# Fitting a minibinder to a hydrophobic site on a STAS/SEC14 protein

The site on this Crocosphaera STAS/SEC14 domain-containing protein posed a problem of mixed chemistry. Aliphatic and aromatic side chains offered plenty of surface to bury, but among them lay charged groups, which are costly to cover without polar partners. All structures and binding effects described here were inferred by computation, and none was measured.

Target sequence: MLKLLPMDIEKAIAIKVSGKLNKSDINEVIKAVEEKFLQSEQVSIYVEVDTFGGITLDALIADLKFALPNFKRFSKKAVITEKKWIERWIEIADPLFPSIQVRHFTHEQKAEAIAWLKT

Starting 64-residue minibinder: SNLTKSERQAIAIGAALFLPVGPFFSAVKAGDNPISKKELEEYERTMVNIPKEWLKKEGIPLNN

Each variant was made by mutating the working design, the best binder up to that point, and was compared with it.

## The central loop and its flanking helices

The first variant changed two binder loop residues, proline 20 to phenylalanine and asparagine 33 to valine. Pro20 had rested on target Phe52, while Asn33 had grazed Phe52 and Gly53. The modelled interface improved, and both mutations were kept. In a shifted pose, Phe20 reached target Val17, Leu21, Ile26 and Ile55, its backbone hydrogen-bonding to Asp63, while Val33 covered Phe52 through Gly54. Greater hydrophobic burial was the likely benefit.

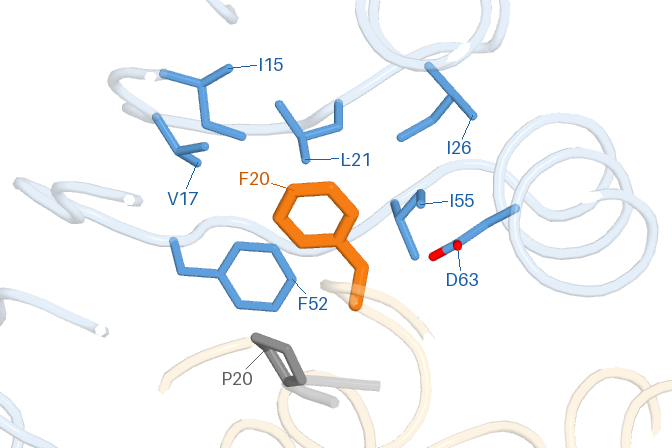
Proline 20 to phenylalanine near target Val17, Leu21 and Phe52, with the old binder laid onto the new pose (old side chain gray, new orange, target blue). Only one of the repeated predictions is pictured each time, with dashes for its possible hydrogen bonds; the text goes by what most predictions agree on, which may be fewer bonds.

Alanine 15 to glycine came with isoleucine 50 to histidine. Ala15 had brushed target Lys77 and Trp89, and Ile50 had lain against Ile61, Leu64 and Lys65. This variant ranked far worse and could not be placed reliably. Glycine may have loosened the binder's first helix, or histidine may have been too polar for its third.

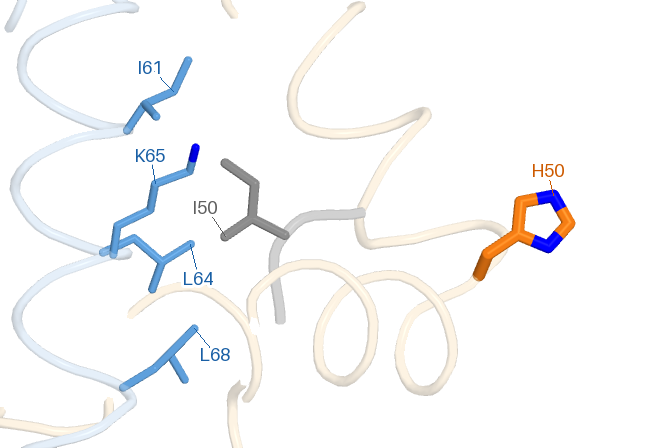
Isoleucine 50 to histidine, laid onto the earlier pose beside target Ile61, Leu64 and Lys65.

Next came alanine 16 to isoleucine and phenylalanine 18 to tryptophan. Ala16 had touched target Phe97, and Phe18 had occupied a pocket including Val29, Ile45 and Phe74. Predicted binding was essentially unchanged. Ile16 added target Ala93 and Ile100, and Trp18 hydrogen-bonded to Asp63, so extra bulk and contacts apparently offered no net gain here.

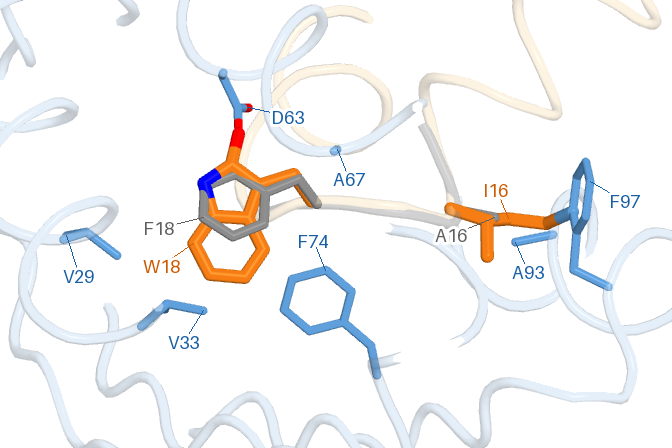
Phenylalanine 18 to tryptophan and alanine 16 to isoleucine, with target Val29, Asp63 and Phe97.

Phenylalanine 18 to tyrosine and phenylalanine 20 to tyrosine added hydroxyls to the loop rings facing target Val29 and Leu21, respectively. The variant ranked about the same. Tyr20 stayed in its hydrophobic cluster, whereas Tyr18 lost its pocket contacts, suggesting that ring burial at binder position 18 was dispensable.

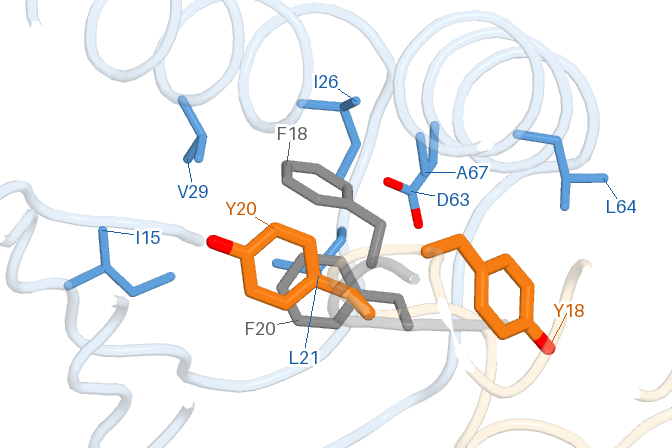
Phenylalanines 18 and 20 to tyrosine, with target Leu21, Val29 and Asp63.

## The helical contacts around target Leu60 and Trp85

One variant combined alanine 16 to glutamine, tyrosine 43 to arginine and methionine 47 to glutamate. Ala16 had met target Phe97, Tyr43 had hydrogen-bonded to the backbone of Ile55 and Leu57, and Met47 had covered Leu60, Ile61 and Leu64. The combination was predicted to impair binding severely. No dependable pose emerged, plausibly because charged groups now faced a hydrophobic helix.

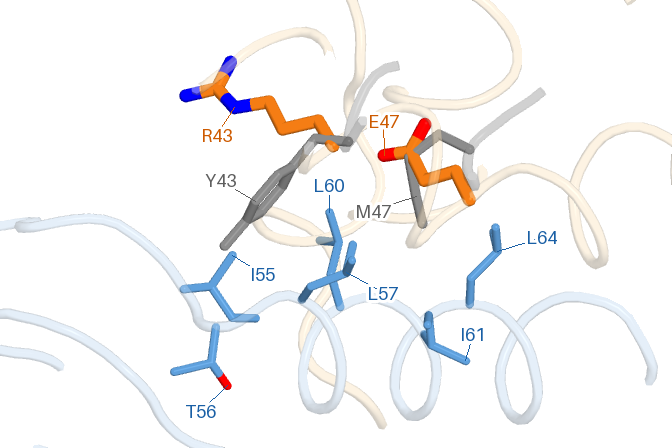
Tyrosine 43 to arginine and methionine 47 to glutamate, laid onto the earlier pose near target Leu57, Leu60 and Leu64.

Leucine 17 to phenylalanine, phenylalanine 24 to tyrosine and valine 33 to asparagine followed. Leu17 had contacted target Ala67, Leu68 and Phe71, and the other two had lined the loop around Phe52. The modelled interface deteriorated. Phe17 lay against target Phe97, Tyr24 lost Gly54, and Asn33 made only glancing contact. Poorer coverage of that target loop may have contributed.

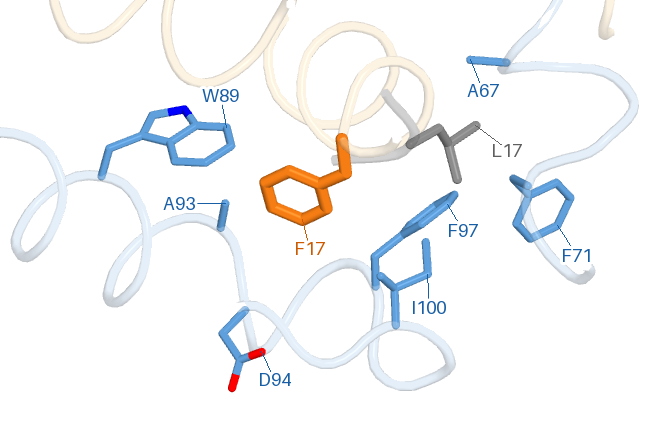
Leucine 17 to phenylalanine, with target Ala67, Phe71 and Phe97.

Methionine 47 to threonine, made alone, shortened the third-helix side chain lying across target Leu60, Ile61 and Leu64. It ranked far worse, with no trustworthy placement of the binder. Lost packing or threonine's lower helix propensity could have mattered in this sequence, though there were no contacts to confirm either.

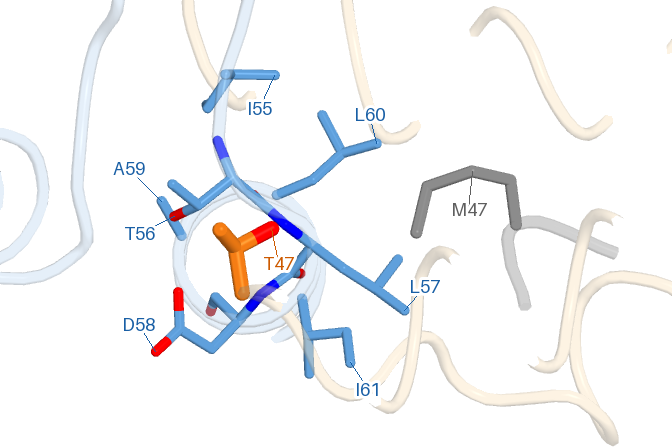
Methionine 47 to threonine, laid onto the earlier pose near target Leu57, Leu60 and Ile61.

Tyrosine 43 to histidine and tryptophan 54 to phenylalanine reduced two third-helix rings. Tyr43 had lain along target Thr56, Leu57 and Leu60, and Trp54 against Leu68, Pro69 and Phe71. The ranking hardly moved. His43 retained the hydrogen bond to target Ile55, and Phe54 still covered Leu68 and Pro69, probably preserving the essentials.

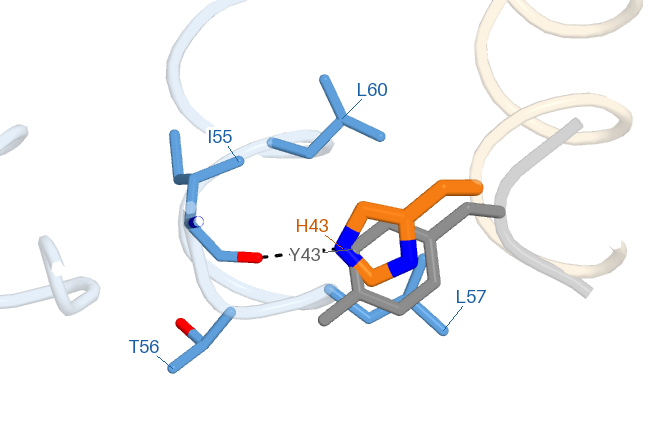
Tyrosine 43 to histidine, with target Ile55, Leu57 and Leu60.

Alanine 27 to leucine, aspartate 32 to glutamate and isoleucine 50 to methionine were tried together. Ala27 had touched target Phe52 and Trp85, Asp32 had formed a salt bridge with Lys83 and a hydrogen bond with Trp85, and Ile50 had met Ile61, Leu64 and Lys65. The variant was predicted to bind worse. Leu27 and Met50 kept the same partners, but Glu32 lost both polar links, making its extra length one possible cause.

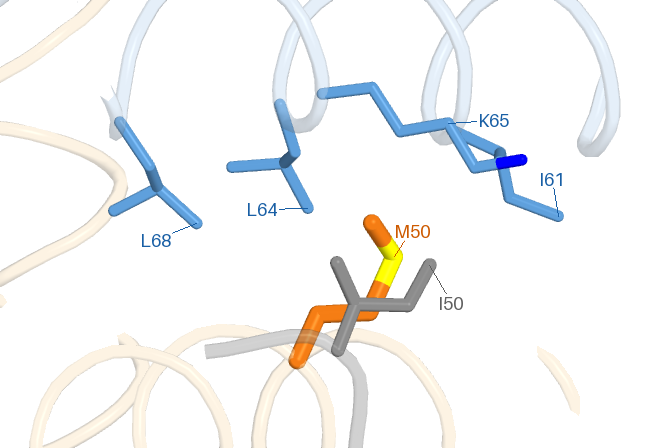
Isoleucine 50 to methionine, with target Ile61, Leu64 and Lys65.

Serine 26 to alanine was then paired with methionine 47 to threonine. Ser26, in the second helix, had leaned on target Trp85, and Met47 on Leu60, Ile61 and Leu64. The pair ranked better and entered the working design. Ala26 touched target Trp85 and Trp89, while Thr47 only skimmed Leu60 and Leu64. Since Thr47 alone had fared badly, Ala26 made the difference in this background, perhaps by stabilizing its helix.

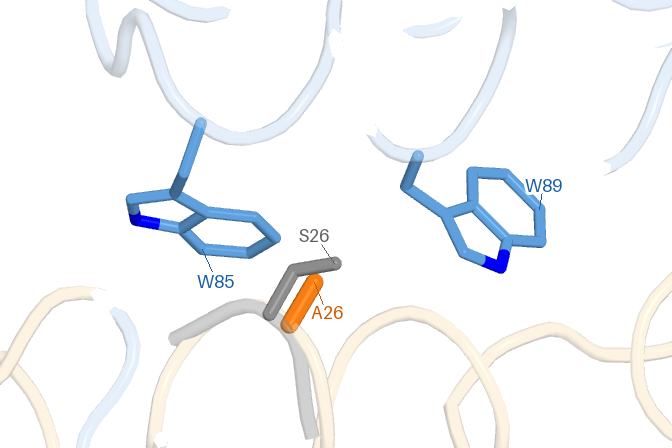
Serine 26 to alanine, with target Trp85 and Trp89.

## The binder's loops and first helix

Phenylalanine 18 to serine removed a loop ring that by then contacted target Asp63, Phe66 and Ala67. The mutation was predicted to boost binding and was carried forward. Ser18 made a backbone hydrogen bond to target Lys77, and binder Ala16 gained target Ala93 and Leu96. A smaller residue may have let the neighbouring helix settle.

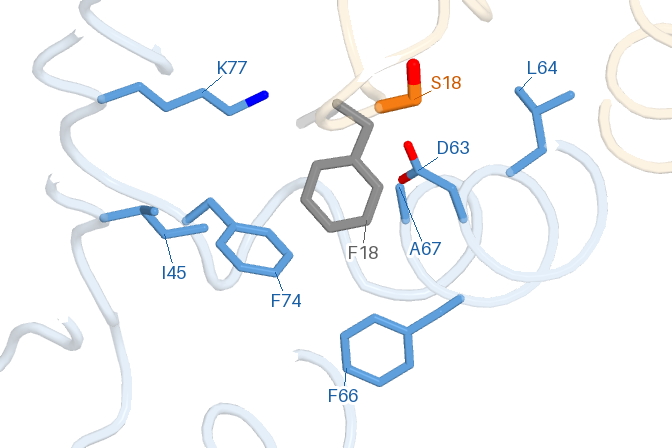
Phenylalanine 18 to serine, with target Asp63, Phe66 and Lys77.

The next variant carried leucine 19 to isoleucine, alanine 30 to proline and aspartate 32 to serine. Leu19 had touched target Ile45, Ala30 had met Trp85, and Asp32 had bonded to Lys83 and Trp85. It ranked far worse, and its pose was uncertain. Proline could have disrupted the second helix, and serine could not supply the salt bridge, but no mutation was isolated.

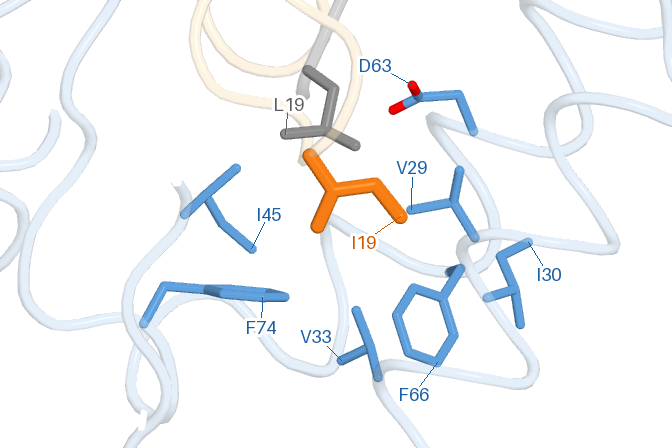
Leucine 19 to isoleucine, with target Val29, Ile45 and Asp63.

Isoleucine 13 to serine and leucine 17 to lysine accompanied glutamate 42 to tryptophan. Ile13 and Leu17 had shared target Phe97, Leu17 also reaching Leu68 and Phe71, while Glu42 had touched Leu57. Predicted binding diminished. Lys17 formed a salt bridge with target Asp94 and Trp42 stayed on Leu57, but binder Ser13 disengaged and Ala16 lost its packing. Those losses probably outweighed the charge pair.

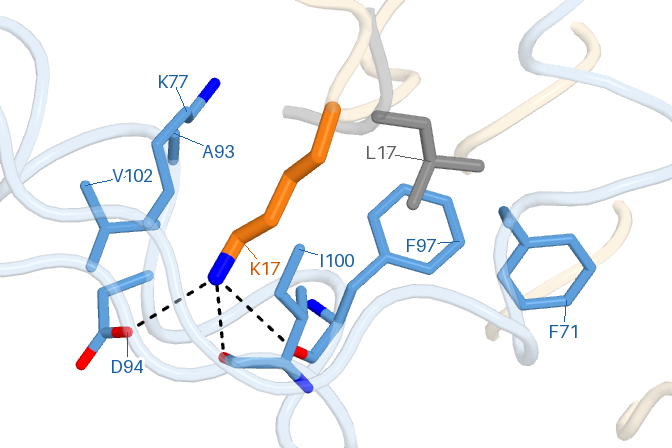
Leucine 17 to lysine, with target Asp94, Phe97 and Ile100.

Isoleucine 13 to glutamine altered that first-helix contact with target Phe97 on its own. The variant ranked worse. Gln13 still reached Phe97, but binder Ala16 lost target Leu96 and binder Leu17 lost target Leu68. A polar residue here seemed to seat the helix less well.

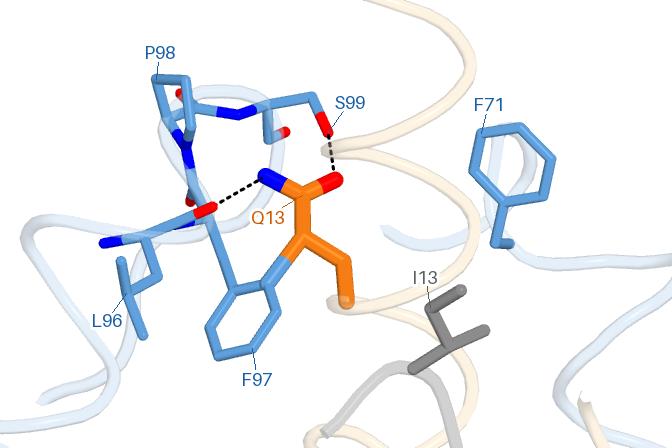
Isoleucine 13 to glutamine near target Leu96 and Phe97, with the old binder laid onto the new pose.

## The surfaces around target Leu68 and Phe97

Leucine 17 to alanine, proline 51 to valine and tryptophan 54 to tyrosine each replaced a residue touching target Leu68. The modelled interface improved, and all three were retained. Ala17 kept target Phe97, Val51 scarcely reached Leu68, and Tyr54 hydrogen-bonded to the Leu68 backbone while covering Leu68 and Pro69. That bond, or removing proline from the third helix, may explain the gain.

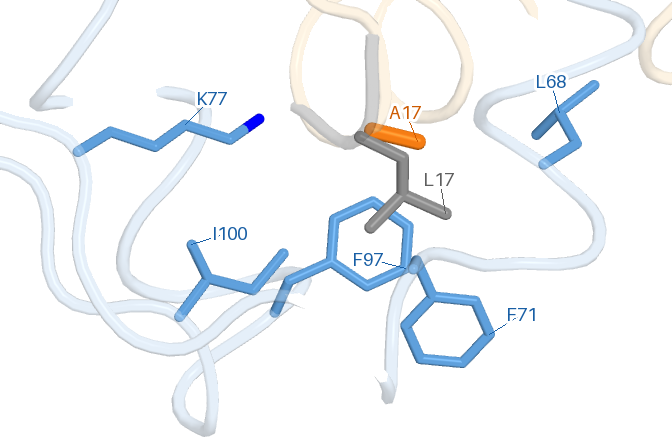
Leucine 17 to alanine, with target Leu68, Phe71 and Phe97.

Alanine 17 to leucine was coupled with isoleucine 50 to valine. Ala17 had rested on target Phe97, and Ile50 on Ile61 and Leu64. Predicted binding held level. Leu17 regained target Phe71 while Val50 lost Ile61, so the effects may have cancelled or both been small.

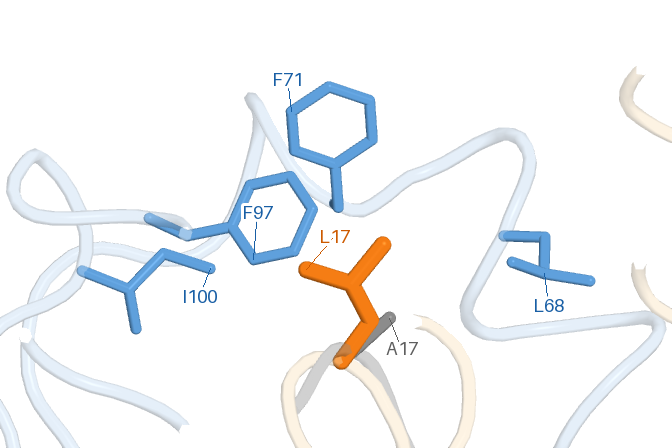
Alanine 17 to leucine, with target Phe71 and Phe97.

Alanine 16 to glycine and leucine 19 to phenylalanine came next. Ala16 had nestled against target Ala93, Leu96 and Phe97, and Leu19 against Asp63 and Phe74. The variant ranked about level with the working design. Gly16 made little contact, while Phe19 added target Val29, Ile45 and Phe66, possibly compensating.

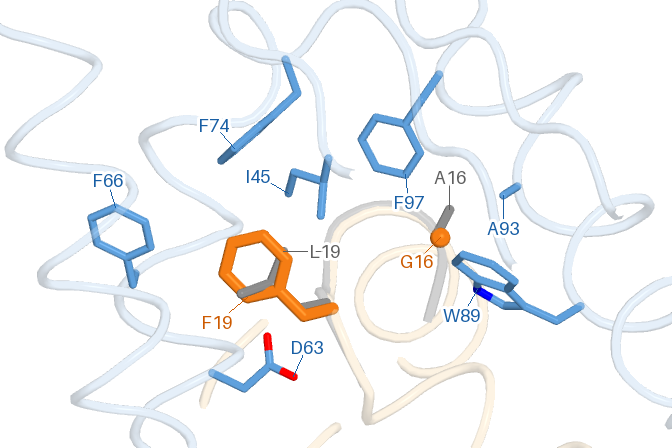
Leucine 19 to phenylalanine and alanine 16 to glycine, with target Ile45, Phe74 and Phe97.

## The target's Phe52 loop and the binder's periphery

Alanine 27 to leucine was combined with tyrosine 43 to asparagine. Ala27 had contacted target Phe52 and Trp85, while Tyr43 had spanned Ile55 through Leu57 and Leu60. The variant was predicted to bind far worse. Leu27 had no lasting contact, and Asn43 kept only target Leu60, losing the hydrogen bonds. Asparagine was probably too short, although leucine may have shared the blame.

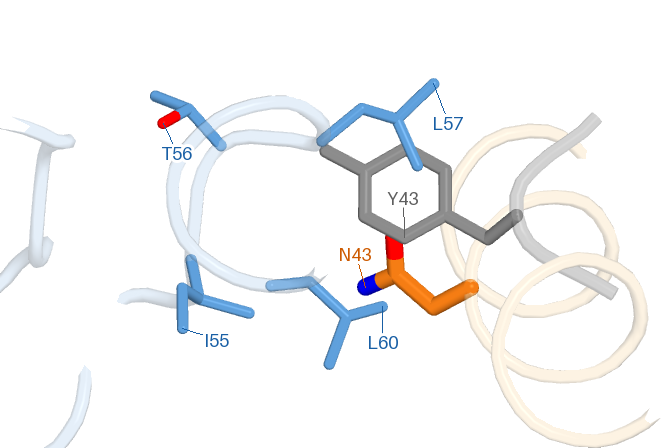
Tyrosine 43 to asparagine, with target Ile55, Leu57 and Leu60.

Glutamine 9 to glutamate, lysine 56 to glutamate and lysine 57 to glutamate changed helical positions with no persistent target partner. The ranking stayed much the same. The glutamates also made no stable contact, which likely explained the tolerance of their charge.

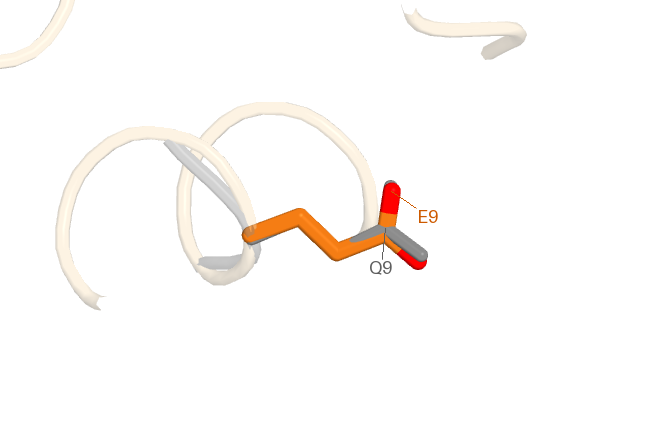
Glutamine 9 to glutamate, with no target residue near enough to draw.

## The assembled interface

The best design was the variant that introduced Ala17, Val51 and Tyr54, having inherited Ser18, Phe20, Ala26, Val33 and Thr47. It ranked far better than the start, and its interface was predicted with confidence.

Final sequence: SNLTKSERQAIAIGAAASLFVGPFFAAVKAGDVPISKKELEEYERTTVNIVKEYLKKEGIPLNN

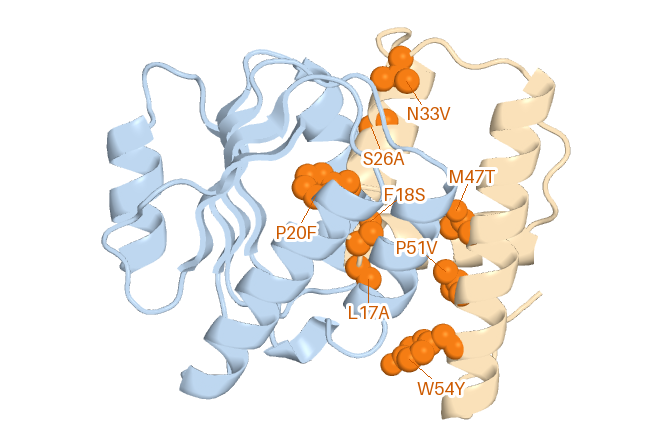
The final complex, with the target pale blue, the binder pale orange and side chains that differ from the start as orange spheres.

The predictions favored an aromatic ring at binder position 20, buried among target Val17, Leu21 and Ile26, with the nearby backbone hydrogen-bonding to Asp63 and Lys77. They preferred serine to phenylalanine at position 18, and a hydrophobic residue at 13. Nonpolar binder Phe24 and Val33 covered the target's Phe52 loop, while compact Pro23, Ala26, Ala27 and Ala30 lay against target Trp85, with binder Asp32 pairing with target Lys83. On the third helix, the favored choices were a hydrogen-bonding ring at 43, a branched aliphatic residue at 50 and an aromatic one at 54.

Judging mostly from combined mutations, the predictions argued against arginine or asparagine at 43, glutamate at 47, histidine at 50, leucine at 27, proline at 30 and any replacement of Asp32 tried. Binder Thr47 was tolerated only alongside Ala26, so the two are best kept together.